Student: The target is Holliday junction branch migration complex subunit RuvA from a Marinimicrobia bacterium: MIESIKGILNKKDPTLAIIDVGGIRLGVNITLSTYEKLGDIDASIELLTYLNVREDIMELYGFFDSSERYLFKQLTSVNGIGPKSALNILSGTSPNSFKKNIINGDIGSLTSIPGIGTKTAKRIIIELKDKFIDGGETVDLGFQLDSNEKDTIDDVVKVLLSLGYNRNLIDKAVSKIATKEVLKDDLENIIKMTLKKL

The starting nanobody, numbered sequentially along its chain, is: QVQLVESGGGLVQAGGSLRLSCTASGYTFRILLMAWYRQAPGKERELVAAILFLGFTNYADSVKGRFTISRDNTKNTVSLQMDSLKPEDTAVYYCNALALPKGRRRLYDFWGQGTQVTVSS

The two are predicted to dock like this:
């Protein structure tokens, strides 16, 4: 499994980046959002990745942040949604807007994406809604989380949901305070810090 | 194991009052949040009121100004004072605690068995 790649940007298109890693030039399928963040040709860049391996195909998918990669993985878990379709969906909306539309059951926002019909939109909502509502989604913090860090965030979210706060407000507050160091603190202290940002 | 014991439910006329009480007992634990939920027949369970270990409270809009949650940390007891009761408040009321039991790394949900509140018109 390839977690990320770091190298020199050789070429970029809205759907593809070519990254030179020590003389090996890797083609990486990307979203429009990631394309806009790539920077200049010949600059050093790092992308989070997902390797799709089939019988006779190896495809590398790249993401600028872990929020995008998380949603890509969730989308590809839906029956009938392949990697190309998942990229297309993510190019049409932000991660936070997408989650909000799923939680709200907004079929219209999904069907406005080319290639997404009503049946597919309903399937996406049915399969992902409870995952995003019940805290099955991971808050995106712009860095990789280990198992203990994810558990700590899930517990903070659970307390604040039980206190009656909206999930989007909780995610925003967590993103403002969470660092690798803060996530090592006692749960009570993390809750105190998060409350100050609500 | 943490056990939650509810009391104070019953039948009351509209405009009346009830006080629900819930005591947490058992194994050594730290309770981070206590809450009351309710579930009317054919409806989803909904949050009524919650109180955090820091004293922060929140209330459902439908009960704000009529219900008051309070917590006695020395007795691990949470109370819900319910005033100006309406027939719409009729439901089974459940006590909930989010706690860290000794020797555990994760937050655990604990629920009481529920107590019936019936408000007659």
């Amino acid at each position: 499994m390839i977690e990320s790649i770091k190298g020199i940007l050789n070429k970029k298109d809205p759907t593809l980046a070519i990254i030179d890693v020590g003389g090996i030039r890797l083609g990486v399928n990307i979203t429009l959002s990631t394309y806009e963040k790539l920077g200049d040709i010949d600059a050093s860049i790092e992308l989070l990745t997902y390797l799709n391996v089939r019988e006779d195909i190896m495809e590398l998918y790249g993401f600028f942040d872990s929020s995008e990669r998380y949603l890509f993985k969730q989308l590809t878990s839906v029956n009938g949604i392949g990697p190309k379709s998942a990229l297309n969906i993510l190019s049409g909306t932000s991660p936070n807007s997408f989650k909000k539309n799923i939680i709200n059951g907004d079929i219209g926002s999904l069907t406005s994406i080319p290639g997404i019909g009503t049946k597919t939109a309903k399937r996406i909502i049915i399969e992902l809604k409870d995952k995003f509502i019940d805290g099955g989604e991971t808050v995106d913090l712009g860095f990789q989380l280990d198992s203990n860090e994810k558990d700590t965030i899930d517990d903070v979210v659970k307390v604040l949901l039980s206190l009656g706060y909206n999930r989007n407000l909780i995610d925003k507050a967590v993103s403002k305070i969470a660092t690798k160091e803060v996530l090592k603190d006692d749960l009570e202290n993390i809750i105190k810090m998060t409350l100050k940002k609500l | 194991q943490v056990q939650l014991v509810e009391s104070g439910g019953g039948l009351v006329q509209a405009g009346g009052s009830l006080r629900l009480s819930c005591t947490a007992s058992g194994y050594t634990f730290r309770i981070l949040l206590m809450a009351w939920y309710r579930q009317a027949p054919g409806k989803e369970r909904e949050l009524v009121a919650a109180i955090l270990f820091l004293g922060f409270t929140n209330y459902a809009d439908s009960v704000k100004g009529r219900f008051t949650i309070s917590r006695d940390n020395t007795k691990n007891t949470v109370s819900l004072q319910m005033d100006s009761l309406k027939p719409e408040d009729t439901a089974v009321y459940y006590c909930n605690a989010l706690a860290l039991p000794k020797g555990r790394r994760r937050l655990y949900d604990f629920w009481g068995q529920g107590t019936q509140v019936t408000v007659s018109s």

Tutor: All structures and outcomes here are predicted rather than measured, so real binding may differ.

Student: The first mutant combines F29Y in CDR1 with L100V in CDR3. F29 has no stable target contact, and L100 grazes the target's L187. What happens?

Tutor: Predicted affinity increases, making this the best design so far. Y29 and V100 touch no more than their predecessors, though the binder's L107 gains packing against the target's K158 and V159. The effect may be indirect, and neither swap can be credited alone.

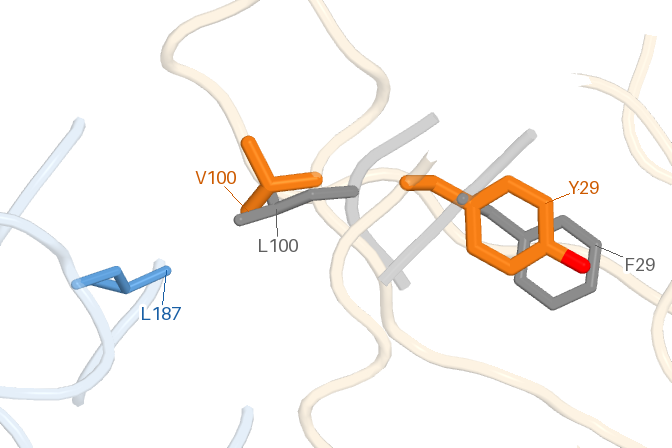
F29Y and L100V with target L187, showing old side chains in gray, new ones in orange and target residues in blue. In every panel, a dashed line is a polar contact in that particular model; the discussion ignores those that don't recur across predictions.

Student: On that background, what about L33P with F56M? L33 in CDR1 rests on the target's S162 and L163, and F56 in CDR2 on its L163 and L195.

Tutor: The pair is predicted to impair binding. P33 meets the target's V159 instead, and M56 keeps only L195. The binder's F53 and L98 also lose hydrophobic contacts, so looser packing may be responsible.

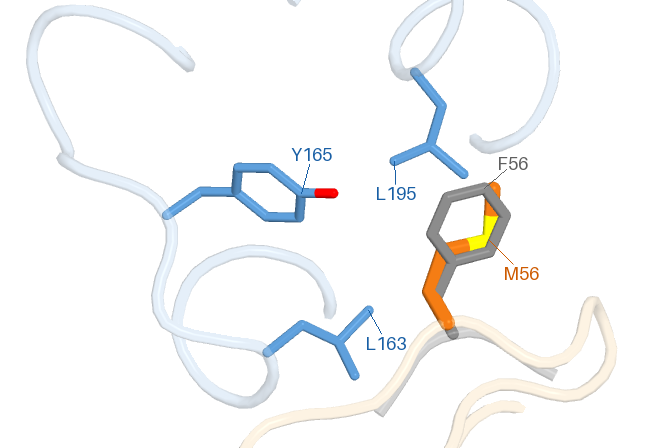
F56M with target L163, Y165 and L195.

Student: And L33P with F53S? F53 in CDR2 lies against the target's E188, I191 and K192.

Tutor: That comes out far behind in the prediction. P33 again shifts to the target's V159, while S53 only hydrogen-bonds to E188. New salt bridges elsewhere apparently cannot replace the lost packing, though proline may share the blame.

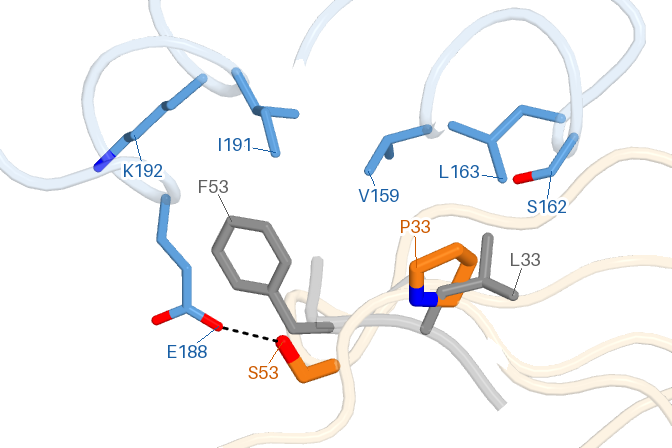
L33P and F53S with target V159, S162, L163, E188, I191 and K192.

Student: What does K102R do? This CDR3 lysine has no lasting contact with the target.

Tutor: Predicted affinity is essentially unchanged, so lysine stays. Arginine keeps the charge and likewise finds no partner.

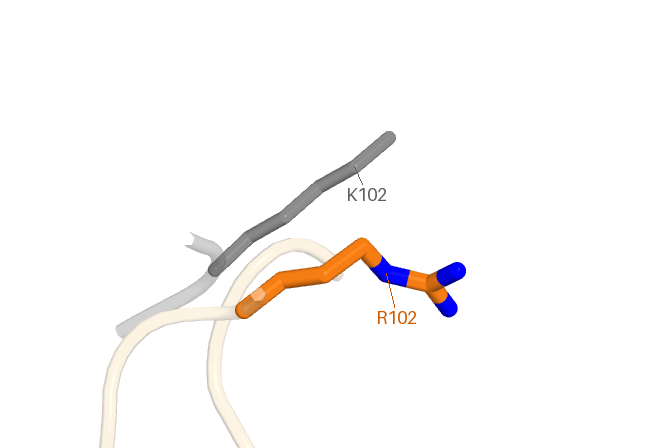
K102R, with no target residue near enough to draw.

Student: How about L33V, again replacing the leucine against the target's S162 and L163?

Tutor: It comes out level in the prediction and is not kept. V33 moves to the target's V159, and the binder's R105 gains a hydrogen bond to target T152. Proline makes the same shift to V159, so that shift alone probably doesn't explain those earlier losses.

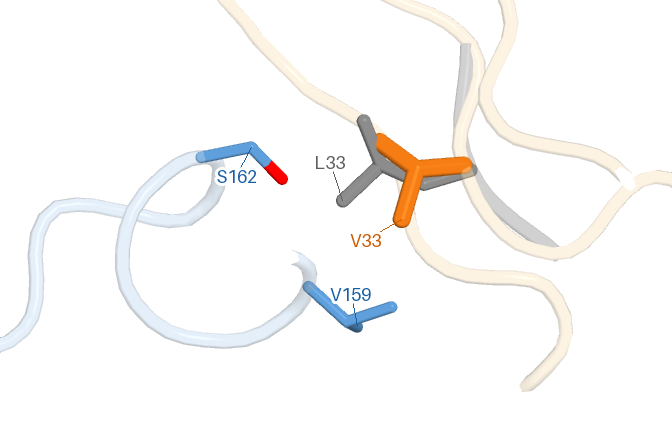
L33V with target V159 and S162, the old binder overlaid on the new pose.

Student: Next is L107Y in CDR3. The leucine contacts the target's D155, K158, V159 and L187, and its backbone hydrogen-bonds to D155.

Tutor: Predicted affinity decreases sharply. Tyrosine retains packing on D155 and K158 but loses V159, L187 and the hydrogen bond. Its bulky, rigid ring probably fits poorly and displaces the backbone.

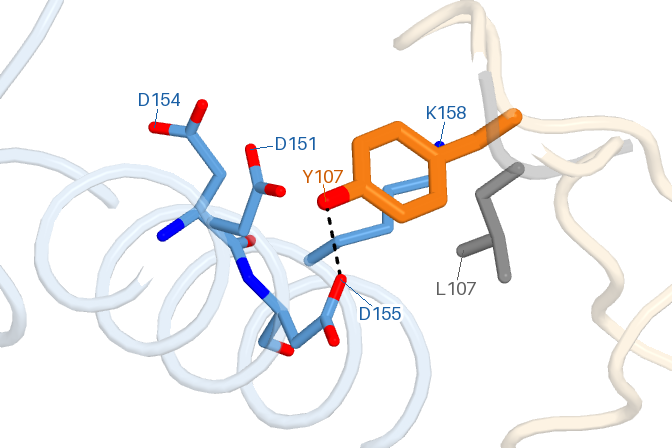
L107Y with target D151, D154, D155 and K158, the old binder overlaid on the new pose.

Student: What about L32V with L52I? L32 in CDR1 touches the target's L187 and E188, and L52 in CDR2 touches its L163.

Tutor: The prediction hardly moves, and both leucines stay. V32 switches to the target's V159 and I52 holds L163, while the binder's F56 leaves target L195. Both swaps preserve hydrophobic character, which may be enough.

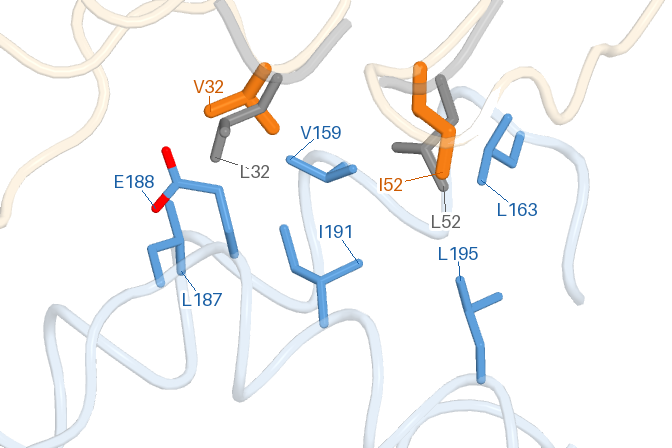
L32V and L52I with target V159, L163, L187, E188, I191 and L195.

Student: And F56N, replacing the ring against the target's L163 and L195?

Tutor: This mutant comes out ahead in the prediction and becomes the best design so far. N56 keeps L163 and gives up L195. The contacts don't explain the gain, but an aromatic ring seems unnecessary here.

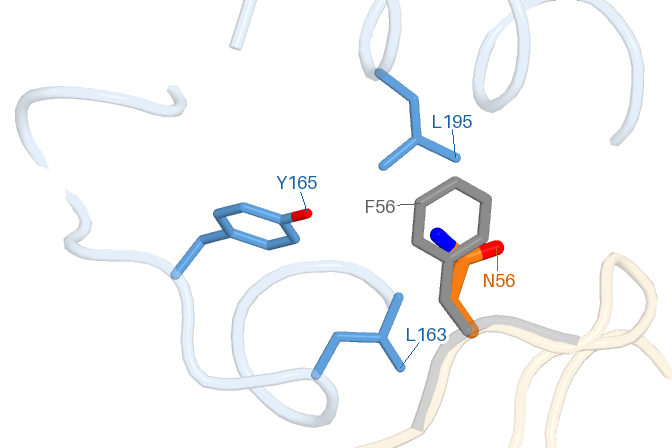
F56N with target L163, Y165 and L195.

Student: With N56 carried forward, what does R106K do? This CDR3 arginine packs against the target's D151 and forms salt bridges with D151 and D155.

Tutor: Predicted binding holds steady, and arginine stays. Lysine bridges only to D151, suggesting that one charge pair can suffice.

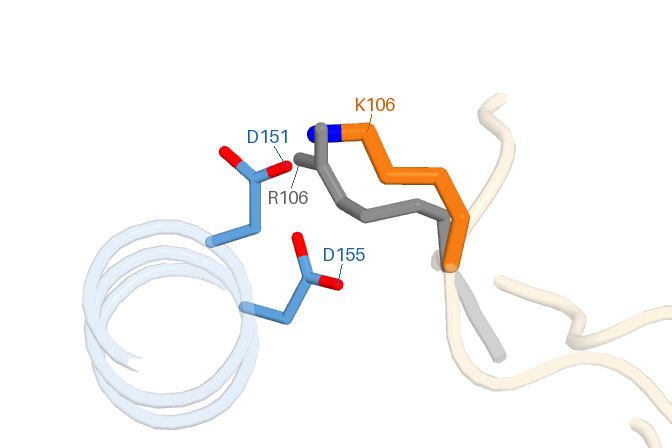
R106K with target D151 and D155.

Student: What about F53A alone, removing the ring from the target's E188, I191 and K192?

Tutor: Predicted affinity decreases. Alanine just brushes E188, and the binder's N58 and R105 each lose a hydrogen bond. This single swap suggests the ring matters, probably by covering I191 and the carbon stretches of the two charged side chains.

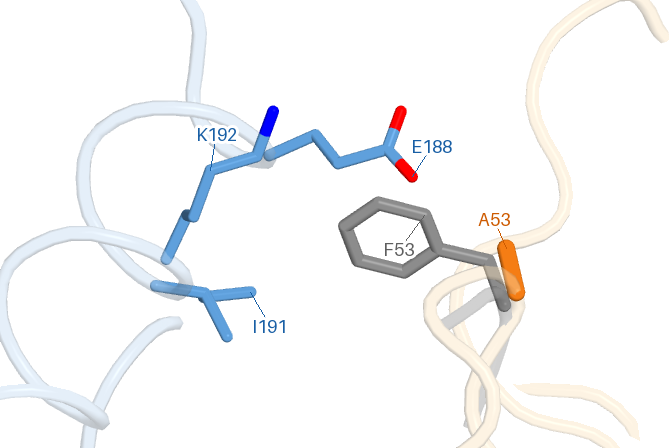
F53A with target E188, I191 and K192.

Student: Then L54R with L98V? L54 in CDR2 leans on the target's K192, and L98 in CDR3 on its K158 and V159.

Tutor: Together they are predicted to impair binding severely. R54 still touches K192 but brings positive charges together, while the shorter V98 has no stable target contact. Repulsion, lost packing or both could be responsible.

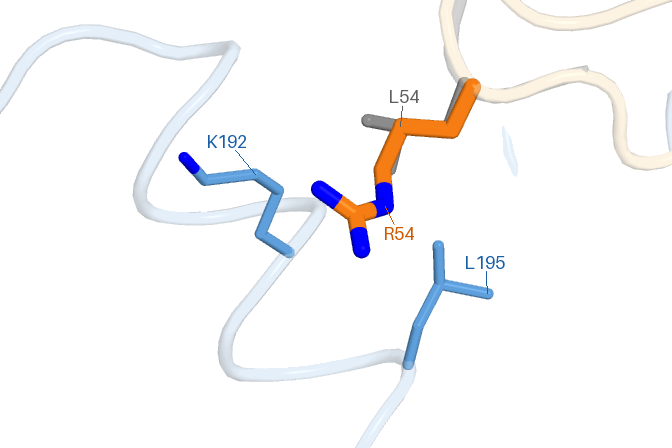
L54R with target K192 and L195.

Student: How do L32G and R105Q fare? L32 sits on the target's L187 and E188, while R105 in CDR3 hydrogen-bonds to the target backbone at L183, K184 and D185.

Tutor: They come out behind in the prediction. Glycine has no side chain to pack, and Q105 only skims the target's D155. Arginine's long reach and multiple hydrogen-bond donors probably suit that backbone, but the two losses cannot be separated.

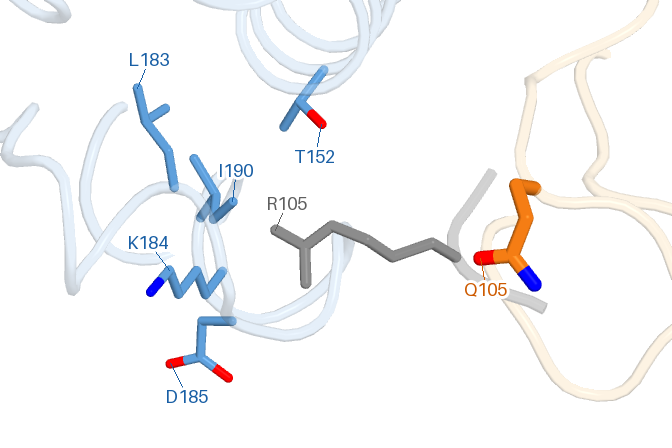
R105Q with target T152, L183, K184, D185 and I190.

Student: And R30K in CDR1? The arginine packs against the target's E188 and forms a salt bridge with it.

Tutor: Predicted affinity stays about the same, so R30 remains. Lysine preserves both interactions, suggesting either positive side chain serves.

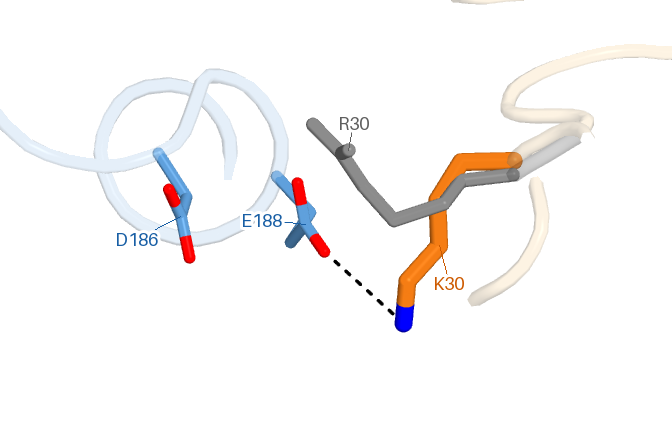
R30K with target D186 and E188.

Student: What about N56L with L107R? N56 touches the target's L163, while L107 has its backbone bond to target D155 and packs on D155, K158, V159 and L187.

Tutor: The prediction is a near tie, and neither swap is kept. L56 moves to the target's L195. R107 loses V159 and L187 and approaches the positive K158, but adds a salt bridge to D155. Unlike tyrosine, it keeps the backbone bond, which may matter. New hydrophobic contacts from the binder's L32 and L52 could also compensate.

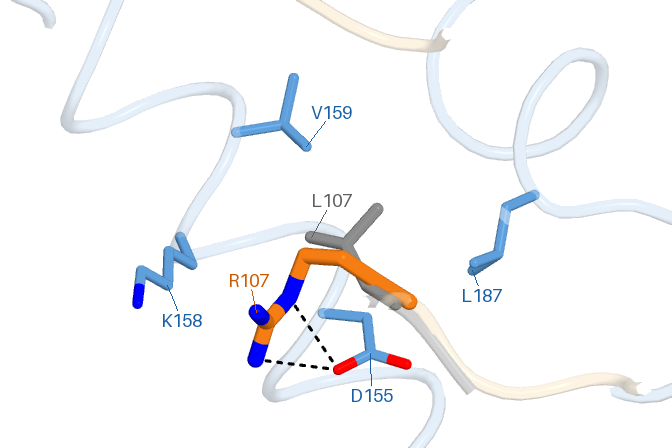
L107R with target D155, K158, V159 and L187.

Student: And N58E with R106S? N58, in CDR2, hydrogen-bonds to the backbone of target S162 and touches L163. R106 pairs with the target's D151 and D155.

Tutor: Predicted affinity decreases. E58 contacts L163 and G164 without the hydrogen bond, and S106 merely grazes D155. Glutamate cannot donate to a backbone carbonyl and serine cannot form salt bridges, so either swap may contribute.

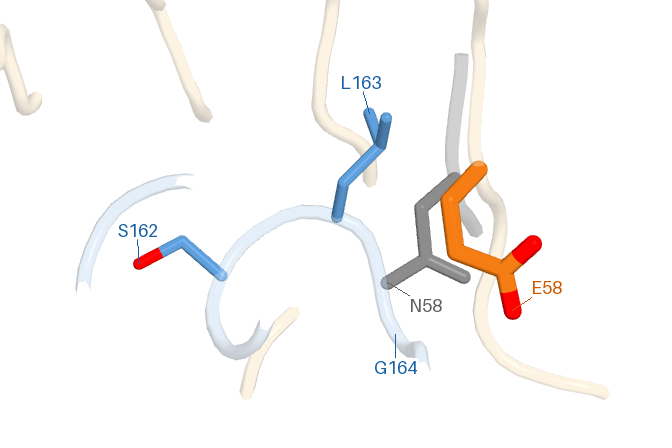
N58E with target S162, L163 and G164.

Student: Which design is best overall?

Tutor: The one carrying F29Y, L100V and F56N, which comes out far ahead of the start with a confidently predicted interface: QVQLVESGGGLVQAGGSLRLSCTASGYTYRILLMAWYRQAPGKERELVAAILFLGNTNYADSVKGRFTISRDNTKNTVSLQMDSLKPEDTAVYYCNALAVPKGRRRLYDFWGQGTQVTVSS

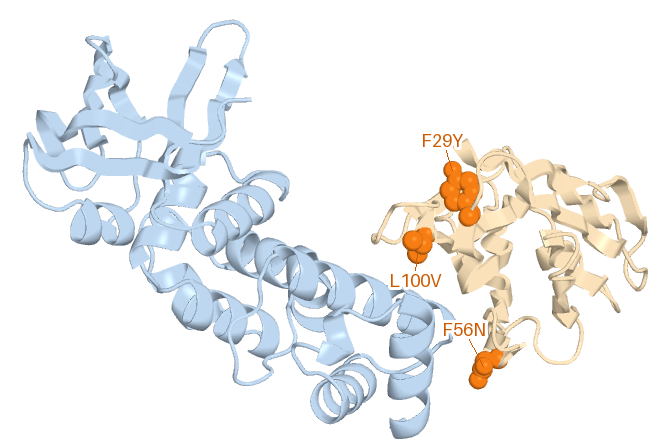
The final complex, with the target in pale blue, the binder in pale orange and changed side chains as orange spheres.

Student: So what does this target want from a binder?

Tutor: The predictions favor hydrophobic packing on its helices, supported by matching charges. The clearest preferences are the binder's F53, over target E188, I191 and K192, and its L107, beside target V159 and L187 with a backbone bond to D155. Aliphatic side chains suit binder positions 32, 33 and 52, while asparagine does better than phenylalanine at 56.

Arginine or lysine fits at binder positions 30 and 106, facing the target's E188 and D151. The binder's D109 pairs with target K158 but is never varied. Paired swaps give weaker support for keeping the binder's L54 and L98 for packing, and N58 and R105 for bonds to the target backbone.

The predictions disfavor small residues at 53 and tyrosine at 107. Less certainly, they argue against proline at 33, glycine at 32, losing the charge at 106 and placing a positive charge beside the target's K192.